Side-chain edits in a minibinder against a guanylate cyclase domain-containing protein

The surface covered by the binder comprised a strand near the target's N-terminus, an adjoining patch of proline, glycine and histidine, and an arginine on a nearby helix. The target was a guanylate cyclase domain-containing protein from Streptomycetaceae, and the binder was a 63-residue miniprotein. All structures and binding effects described here were computed, not measured.

Target sequence: MAEQAGYHPCTCIALDVQAYGGNNDRRQSEIQHDLPRLLSRAALNSGLDRSRWHIQAKGDEQLAVAPMDGSEPRIVDDYIRHITSGLLGYNQDRVSSARMRIRAAVHHGPVEVADNGFAGRTVVTTSRLLNSGPLRGALTAAPAADLVLVLSDEVYRSTVGGGHTTLPTTAFRRVAVQEKEYEAAAWLWVPGHDAHQLDLDEPGHRTGAAEEPYRTAAGTTPHGRADRSETAPTDSQPVGAQGPHVNGRDVSVNTFNAPVDLRGGVVGFGGPRG

Starting binder sequence: MSDRFVSVTSSMEIDGRRVTMTIRIRMESDDPEELEDLAEAGFRELYRIYYALVRAARRRARR

Folding the sequences together gives this model.
Amino acid sequence: MAEQAGYHPCTCIALDVQAYGGNNDRRQSEIQHDLPRLLSRAALNSGLDRSRWHIQAKGDEQLAVAPMDGSEPRIVDDYIRHITSGLLGYNQDRVSSARMRIRAAVHHGPVEVADNGFAGRTVVTTSRLLNSGPLRGALTAAPAADLVLVLSDEVYRSTVGGGHTTLPTTAFRRVAVQEKEYEAAAWLWVPGHDAHQLDLDEPGHRTGAAEEPYRTAAGTTPHGRADRSETAPTDSQPVGAQGPHVNGRDVSVNTFNAPVDLRGGVVGFGGPRG
Amino acid sequence: MSDRFVSVTSSMEIDGRRVTMTIRIRMESDDPEELEDLAEAGFRELYRIYYALVRAARRRARR
């Protein structure tokens, strides 16, 4: 009898509305009502099937876990553009303090399905990117922007850097992220603005970075253990309908429905090792 | 005795056909960090193979 840990390749998209906790209750309620509708319309306009995504929302923060199905370049490109366009329309008749402004992070990797949702390093890393200093600093440094996006190095290389989007590589600025246990290069884009002209403090020299006006929970938490889940909801949270029960089975089958010509494209699988 | 497996499973449509790929890695350790490392390795191989298949299909369609 063999015990298995079942993982599924996923793209994780984390979003947070800037300064949400500082708004009055009515405006916070309006954002909680309007954000999901804006995101849903953006996904529809991008040809993305949200019924296959597992979405967890908490306050003005959202984590979406999408199965790997070839749509990641559209997530990085079309989806982000339609969100940006939706924000422009949403904000055009609002005073500055009523604008909806969003930080977004995209990462990918294996995600373990659990009874209470999704767990593992991929989800934690996505949270680290969302809360990173360069991403928070970008929204502050670009007050006219409605959205700032950071891609993990992995997502950047497999989408923009790999030529699978319409986005020019010159639009992305390489930044260094250091957030709790996570340290890596990442790639910043501010749609409609030049990320390279932003005045950002780089991590690693941010001792006493209390000068940032943003939420300060990152980087100095007394319980800085990476094992401790930052989403630590212990109560039952409904798991999305599609993610945890892909065809209801953990069956592993390699199937090519017809002969596939893999000349020059196949690397040896490390399948079950003998 | 504990035969344990980490599996990474993807089912995708490539060139109009459903392709299901699973990488299973036998492990003899209960270390959670090793589990995550193996899951990431399996993910990277599936990702590479997926795009290799897509590129091959595109090259055939261009002929």

In the starting model, the binder's first strand formed backbone hydrogen bonds with target Glu3, Ala5 and Tyr7. Its helix laid Phe43 against target Pro9, His108, Gly109 and Pro110, and turned several acidic residues toward target Arg121. Each step edited the template, meaning the best binder up to that point.

The first step combined Glu36Lys and Arg48Asn. Glu36 had rested on target Gly120 and Arg121, hydrogen-bonding to the latter's backbone, while Arg48 had no stable contact. The variant was predicted to engage the target far less strongly than the template did. It could not be placed reliably, but a lysine beside target Arg121 could plausibly have caused repulsion.

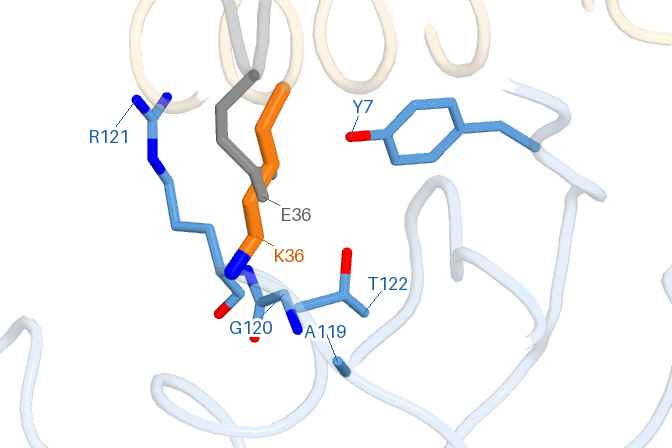
Glu36Lys is shown with the old side chain in gray, the new one in orange, and target residues including Tyr7, Gly120 and Arg121 in blue. Here and below, any dashes link polar atoms that lie close in one sampled model; the discussion ignores those that don't recur across predictions.

The next step made Met12Phe, Thr22Ser, Asp37Glu and Ile49Val. Met12 had lain against target Met68 and Asp69, and Asp37 had formed a salt bridge with target Arg121. Thr22 had grazed target residues 252 to 254, and Ile49 target Val267. These edits left predicted affinity about as it was and were not kept. Phe12 retained only target Asp69, and the other edited residues had no stable contact, suggesting that this salt bridge was dispensable.

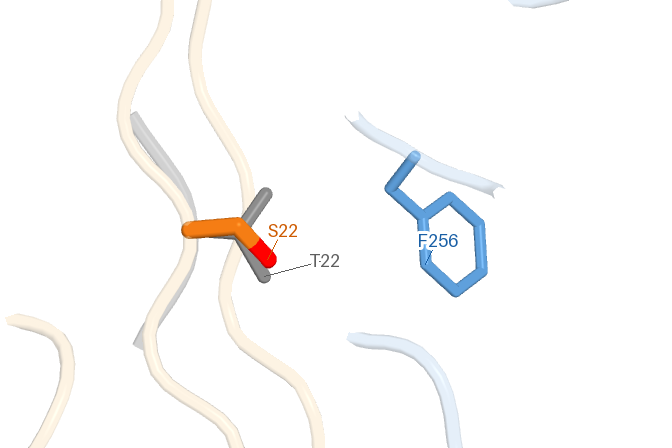
Thr22Ser is shown with target Phe256.

Ile49Leu and Ala52Val then altered the helix, where Ile49 had brushed target Val267 and Ala52 had no lasting contact. Modelled binding after these edits was reduced. No dependable pose emerged, so contacts could not explain the loss.

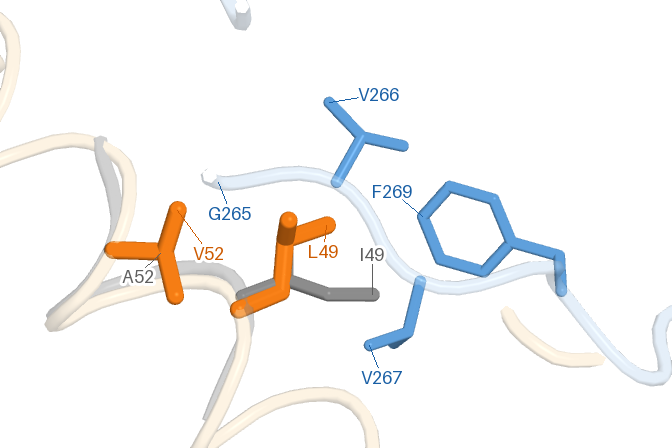
Ile49Leu and Ala52Val are shown with target Gly265, Val266, Val267 and Phe269.

Tyr50Gln, made alone, replaced a ring that had rested on target Gly70. This variant was predicted to bind less strongly than the template. Gln50 only skimmed target Met68, and in the altered pose binder Met12 and Tyr47 lost their packing against target Met68 and His108, respectively. The aromatic ring probably seated this part of the helix better than a flexible amide could.

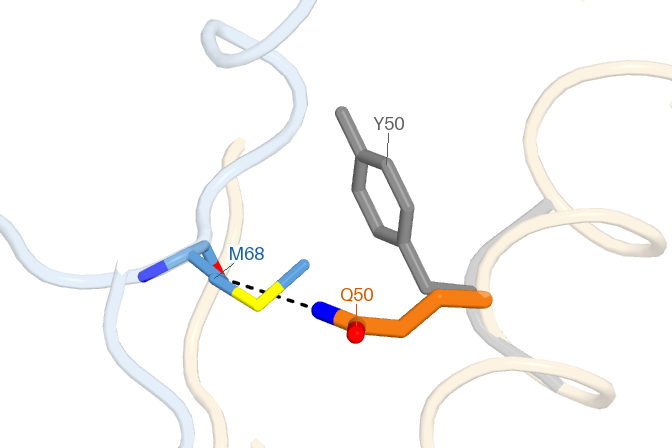
Tyr50Gln is shown with target Met68.

Thr20Val, on the second strand, was next paired with Glu33Asp. Thr20 had lightly touched target Asn254, while Glu33 had held target Arg121 through a salt bridge and a backbone hydrogen bond. The pair weakened predicted affinity. Asp33 kept the bridge but not the hydrogen bond. The shorter acid may have drawn the helix into a poorer position, although its effect was not isolated.

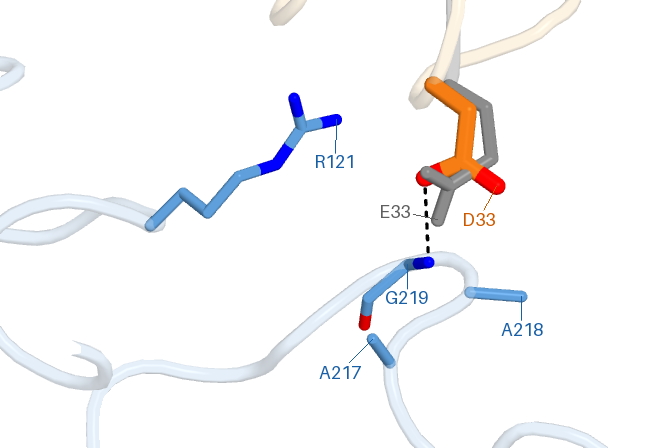
Glu33Asp is shown with target Arg121, Ala217, Ala218 and Gly219.

Arg24Lys and Ala56His followed. Arg24, on the second strand, had grazed target Gln4 and Ser252, while Ala56, on the helix, had no stable partner. Computed binding was essentially unchanged, and the template stood. Lys24 brushed only target Gln4 and His56 found no partner, consistent with both positions being peripheral.

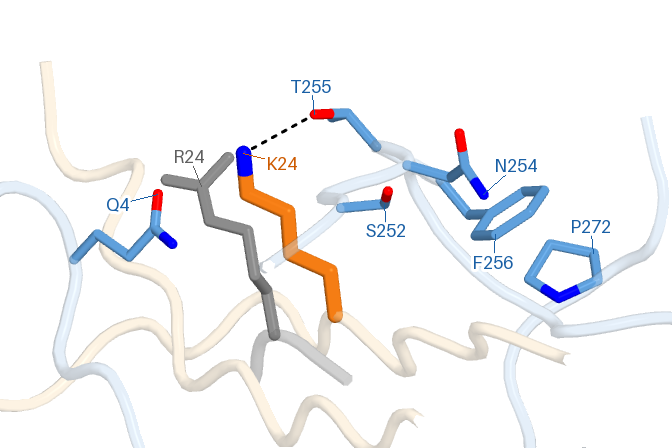
Arg24Lys is shown with target residues including Gln4, Ser252 and Asn254.

Thr9Ile was then tried with Thr20Val. Thr9 had paired its backbone with that of target Tyr7, and Thr20 had just reached target Asn254. The variant was predicted to engage the target less strongly. Ile9 made only glancing contact with target Tyr7, His8 and Pro9, and binder Phe5 lost its backbone bonds to target Glu3 and Ala5. Disrupted strand pairing was the likely cost, apparently outweighing new contacts from binder Tyr50 and Tyr51.

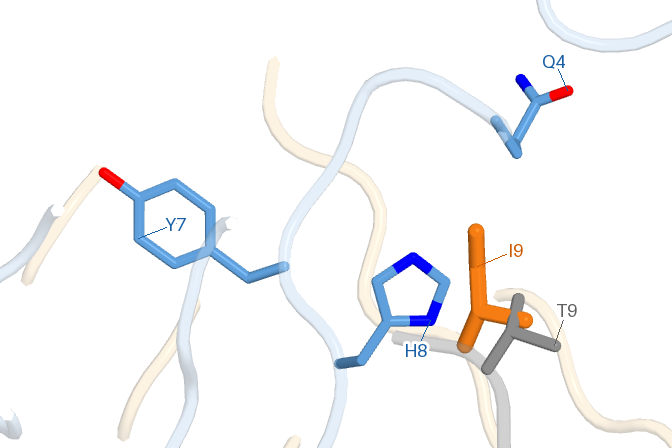
Thr9Ile is shown with target Gln4, Tyr7 and His8.

Ser7Thr and Arg18His altered both strands. Ser7 had made backbone bonds with target Ala5 and Tyr7, and Arg18 had skimmed target Asn257. The edits improved predicted affinity and entered the template. Thr7 kept the bond to target Tyr7 and lay against target Glu3, while His18 met target Phe256. Threonine's preference for strands or the contact between rings may have helped, but the two were not separated.

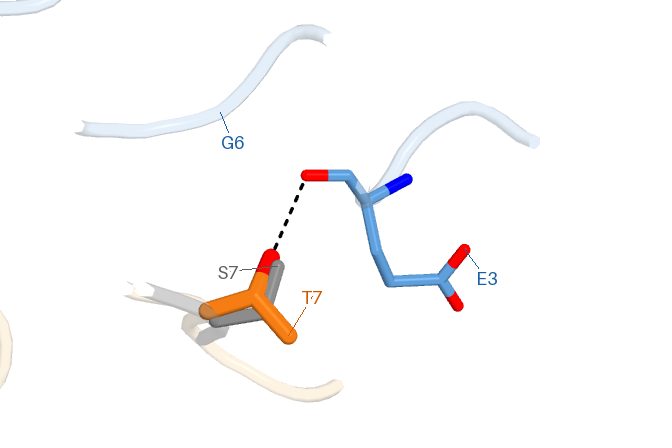
Ser7Thr is shown with target Glu3 and Gly6.

Thr22Ile was next combined with Ile49Thr. Thr22 had grazed target Ser252 and Asn254, while Ile49 had no lasting contact in this template. Modelled binding improved, and both edits were carried forward. The pose moved, but neither new residue held the target consistently, so contacts did not explain the gain.

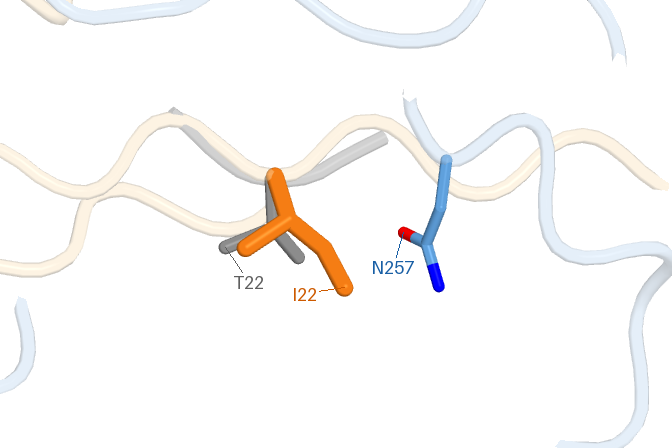
Thr22Ile is shown with target Asn257.

Asp37Leu and Ala39Lys came next, on the helix. Asp37 had bridged to target Arg121, and Ala39 had sat against target Tyr7 and Pro110. This variant was predicted to bind far less strongly than the template. Leu37 had no stable contact, Lys39 hydrogen-bonded to target Tyr7 but left Pro110, and the binder's first strand lost its backbone bonds to target Ala5. Since the bridge had been lost earlier at little apparent cost, crowding by the long lysine seemed the likelier cause, though it was not tested alone.

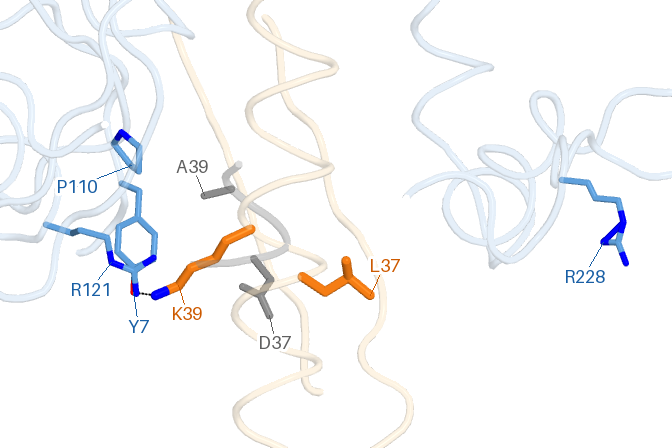
Ala39Lys and Asp37Leu are shown with target Tyr7, Pro110, Arg121 and Arg228.

Leu35Arg, made alone, replaced a helix residue that had rested on target Tyr7. The edit raised predicted affinity and joined the template. Arg35 lay against target Ala5 and Tyr7, hydrogen-bonded to that tyrosine, and formed a salt bridge with target Glu112. Its long stem probably preserved leucine's packing while its charged tip reached a complementary acid.

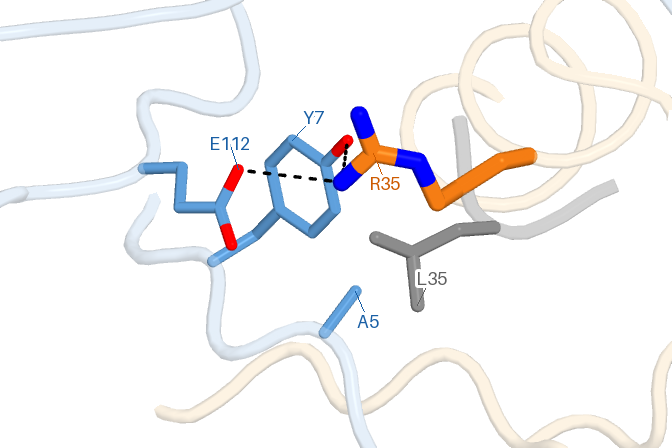
Leu35Arg is shown with target Ala5, Tyr7 and Glu112.

Glu40Leu then replaced an acid that had leaned on target Pro110 and Arg121 and formed a salt bridge with the latter. Computed binding stayed about the same, and the edit was not kept. Leu40 only brushed target Pro110, but binder Glu36 gained packing against target Tyr7, which may have compensated.

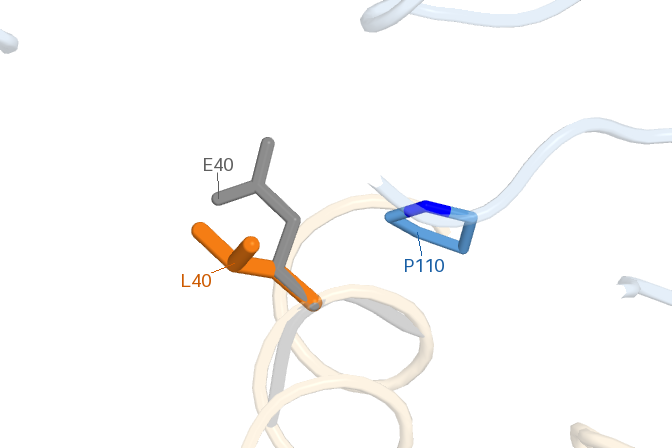
Glu40Leu is shown with target Pro110.

The following step made Ser10Gly, Thr20Val, Ile22Thr and Glu45Ile. Ser10 had lain against target Pro9 and Ile22 had grazed target Val251, while Thr20 and Glu45 had no stable contacts. The variant was predicted to bind about as strongly as the template, which was retained. Gly10 only skimmed target Pro9, and the other edited residues had no lasting partners. Binder Met12 and Phe43 gained contact with target Met68, perhaps offsetting the contacts that binder Tyr50 lost with the same loop.

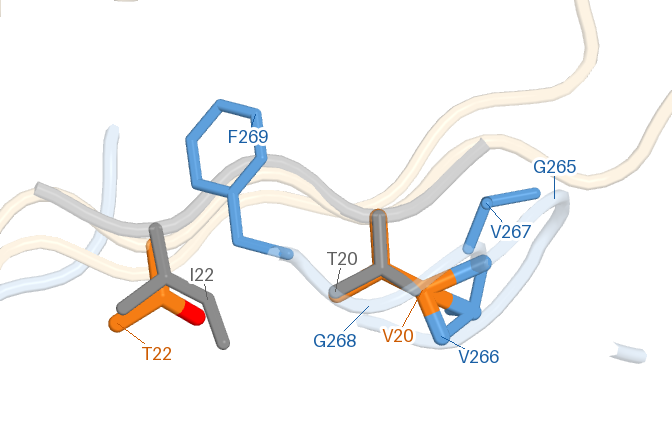
Thr20Val and Ile22Thr are shown with target residues Gly265 to Phe269.

Thr20Val, Met21Ile and Ile23Val, on the second strand, were then joined by Tyr47Glu on the helix. Thr20 and Ile23 had lacked stable contacts, Met21 had brushed target Met68, and Tyr47 had rested on target His108 and Ser158, hydrogen-bonding to the serine. The set improved predicted affinity and was carried forward. Val20 grazed target Phe256, the other three had no lasting contact, and binder Phe43 reached target Met68, while binder Arg35 lost its hydrogen bond to target Tyr7. Contacts did not clearly explain the gain, although the branched side chains may have steadied the strand.

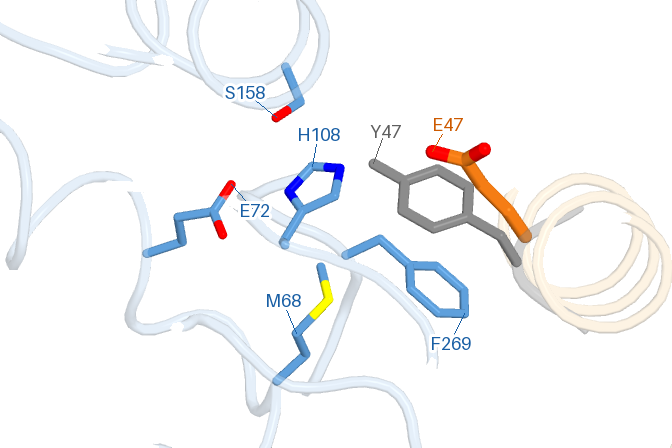
Tyr47Glu is shown with target residues including Met68, His108 and Ser158.

Arg4Phe was paired with Leu46Ile. Arg4, in a loop, had lain against target Glu3 in a salt bridge, and Leu46, on the helix, had rested on target Pro9. Modelled binding after these edits was reduced. Ile46 still met target Pro9, whereas Phe4 had no stable contact, so the lost charge pair was a plausible but unconfirmed cause.

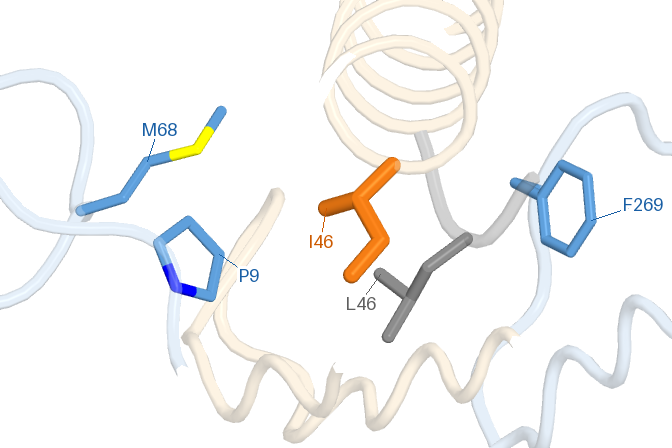
Leu46Ile is shown with target Pro9, Met68 and Phe269.

The best design therefore carried Ser7Thr, Arg18His, Thr20Val, Met21Ile, Thr22Ile, Ile23Val, Leu35Arg, Tyr47Glu and Ile49Thr. It was predicted to bind far better than the starting binder, and its interface was modelled with confidence.

Final binder sequence: MSDRFVTVTSSMEIDGRHVVIIVRIRMESDDPEEREDLAEAGFRELERTYYALVRAARRRARR

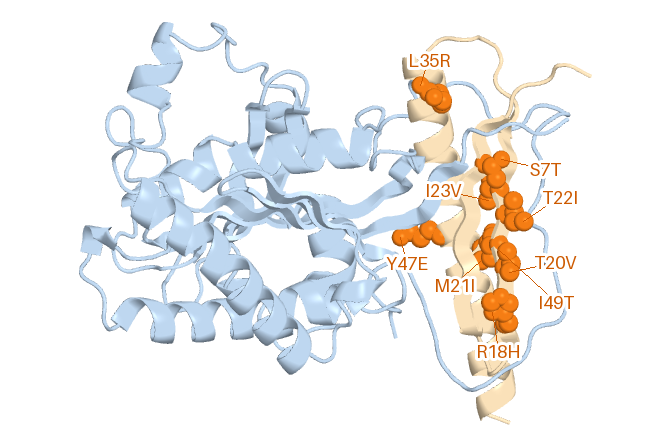
The final complex is shown with the target in pale blue, the binder in pale orange, and side chains that differ from the start as orange spheres.

Overall, the predictions favored a binder whose first strand paired with the target's through the backbones of Thr7 and Thr9, with Val6 and Val8 covering target Tyr7 and Pro9. On the helix, they favored a small Ala39 against target Tyr7 and Pro110, an aromatic Phe43 over the patch around target Gly109, a hydrophobic Leu46 beside target Pro9, and tyrosine over glutamine at position 50. Complementary charges surrounded this core, with binder Arg4 facing target Glu3, binder Arg35 facing target Glu112, and binder Glu33, Glu36 and Asp37 gathered near target Arg121. The salt bridges from positions 37 and 40 appeared dispensable. On the evidence of paired edits only, the predictions argued against lysine at 36 or 39, a shorter acid at 33, isoleucine at 9 and phenylalanine at 4.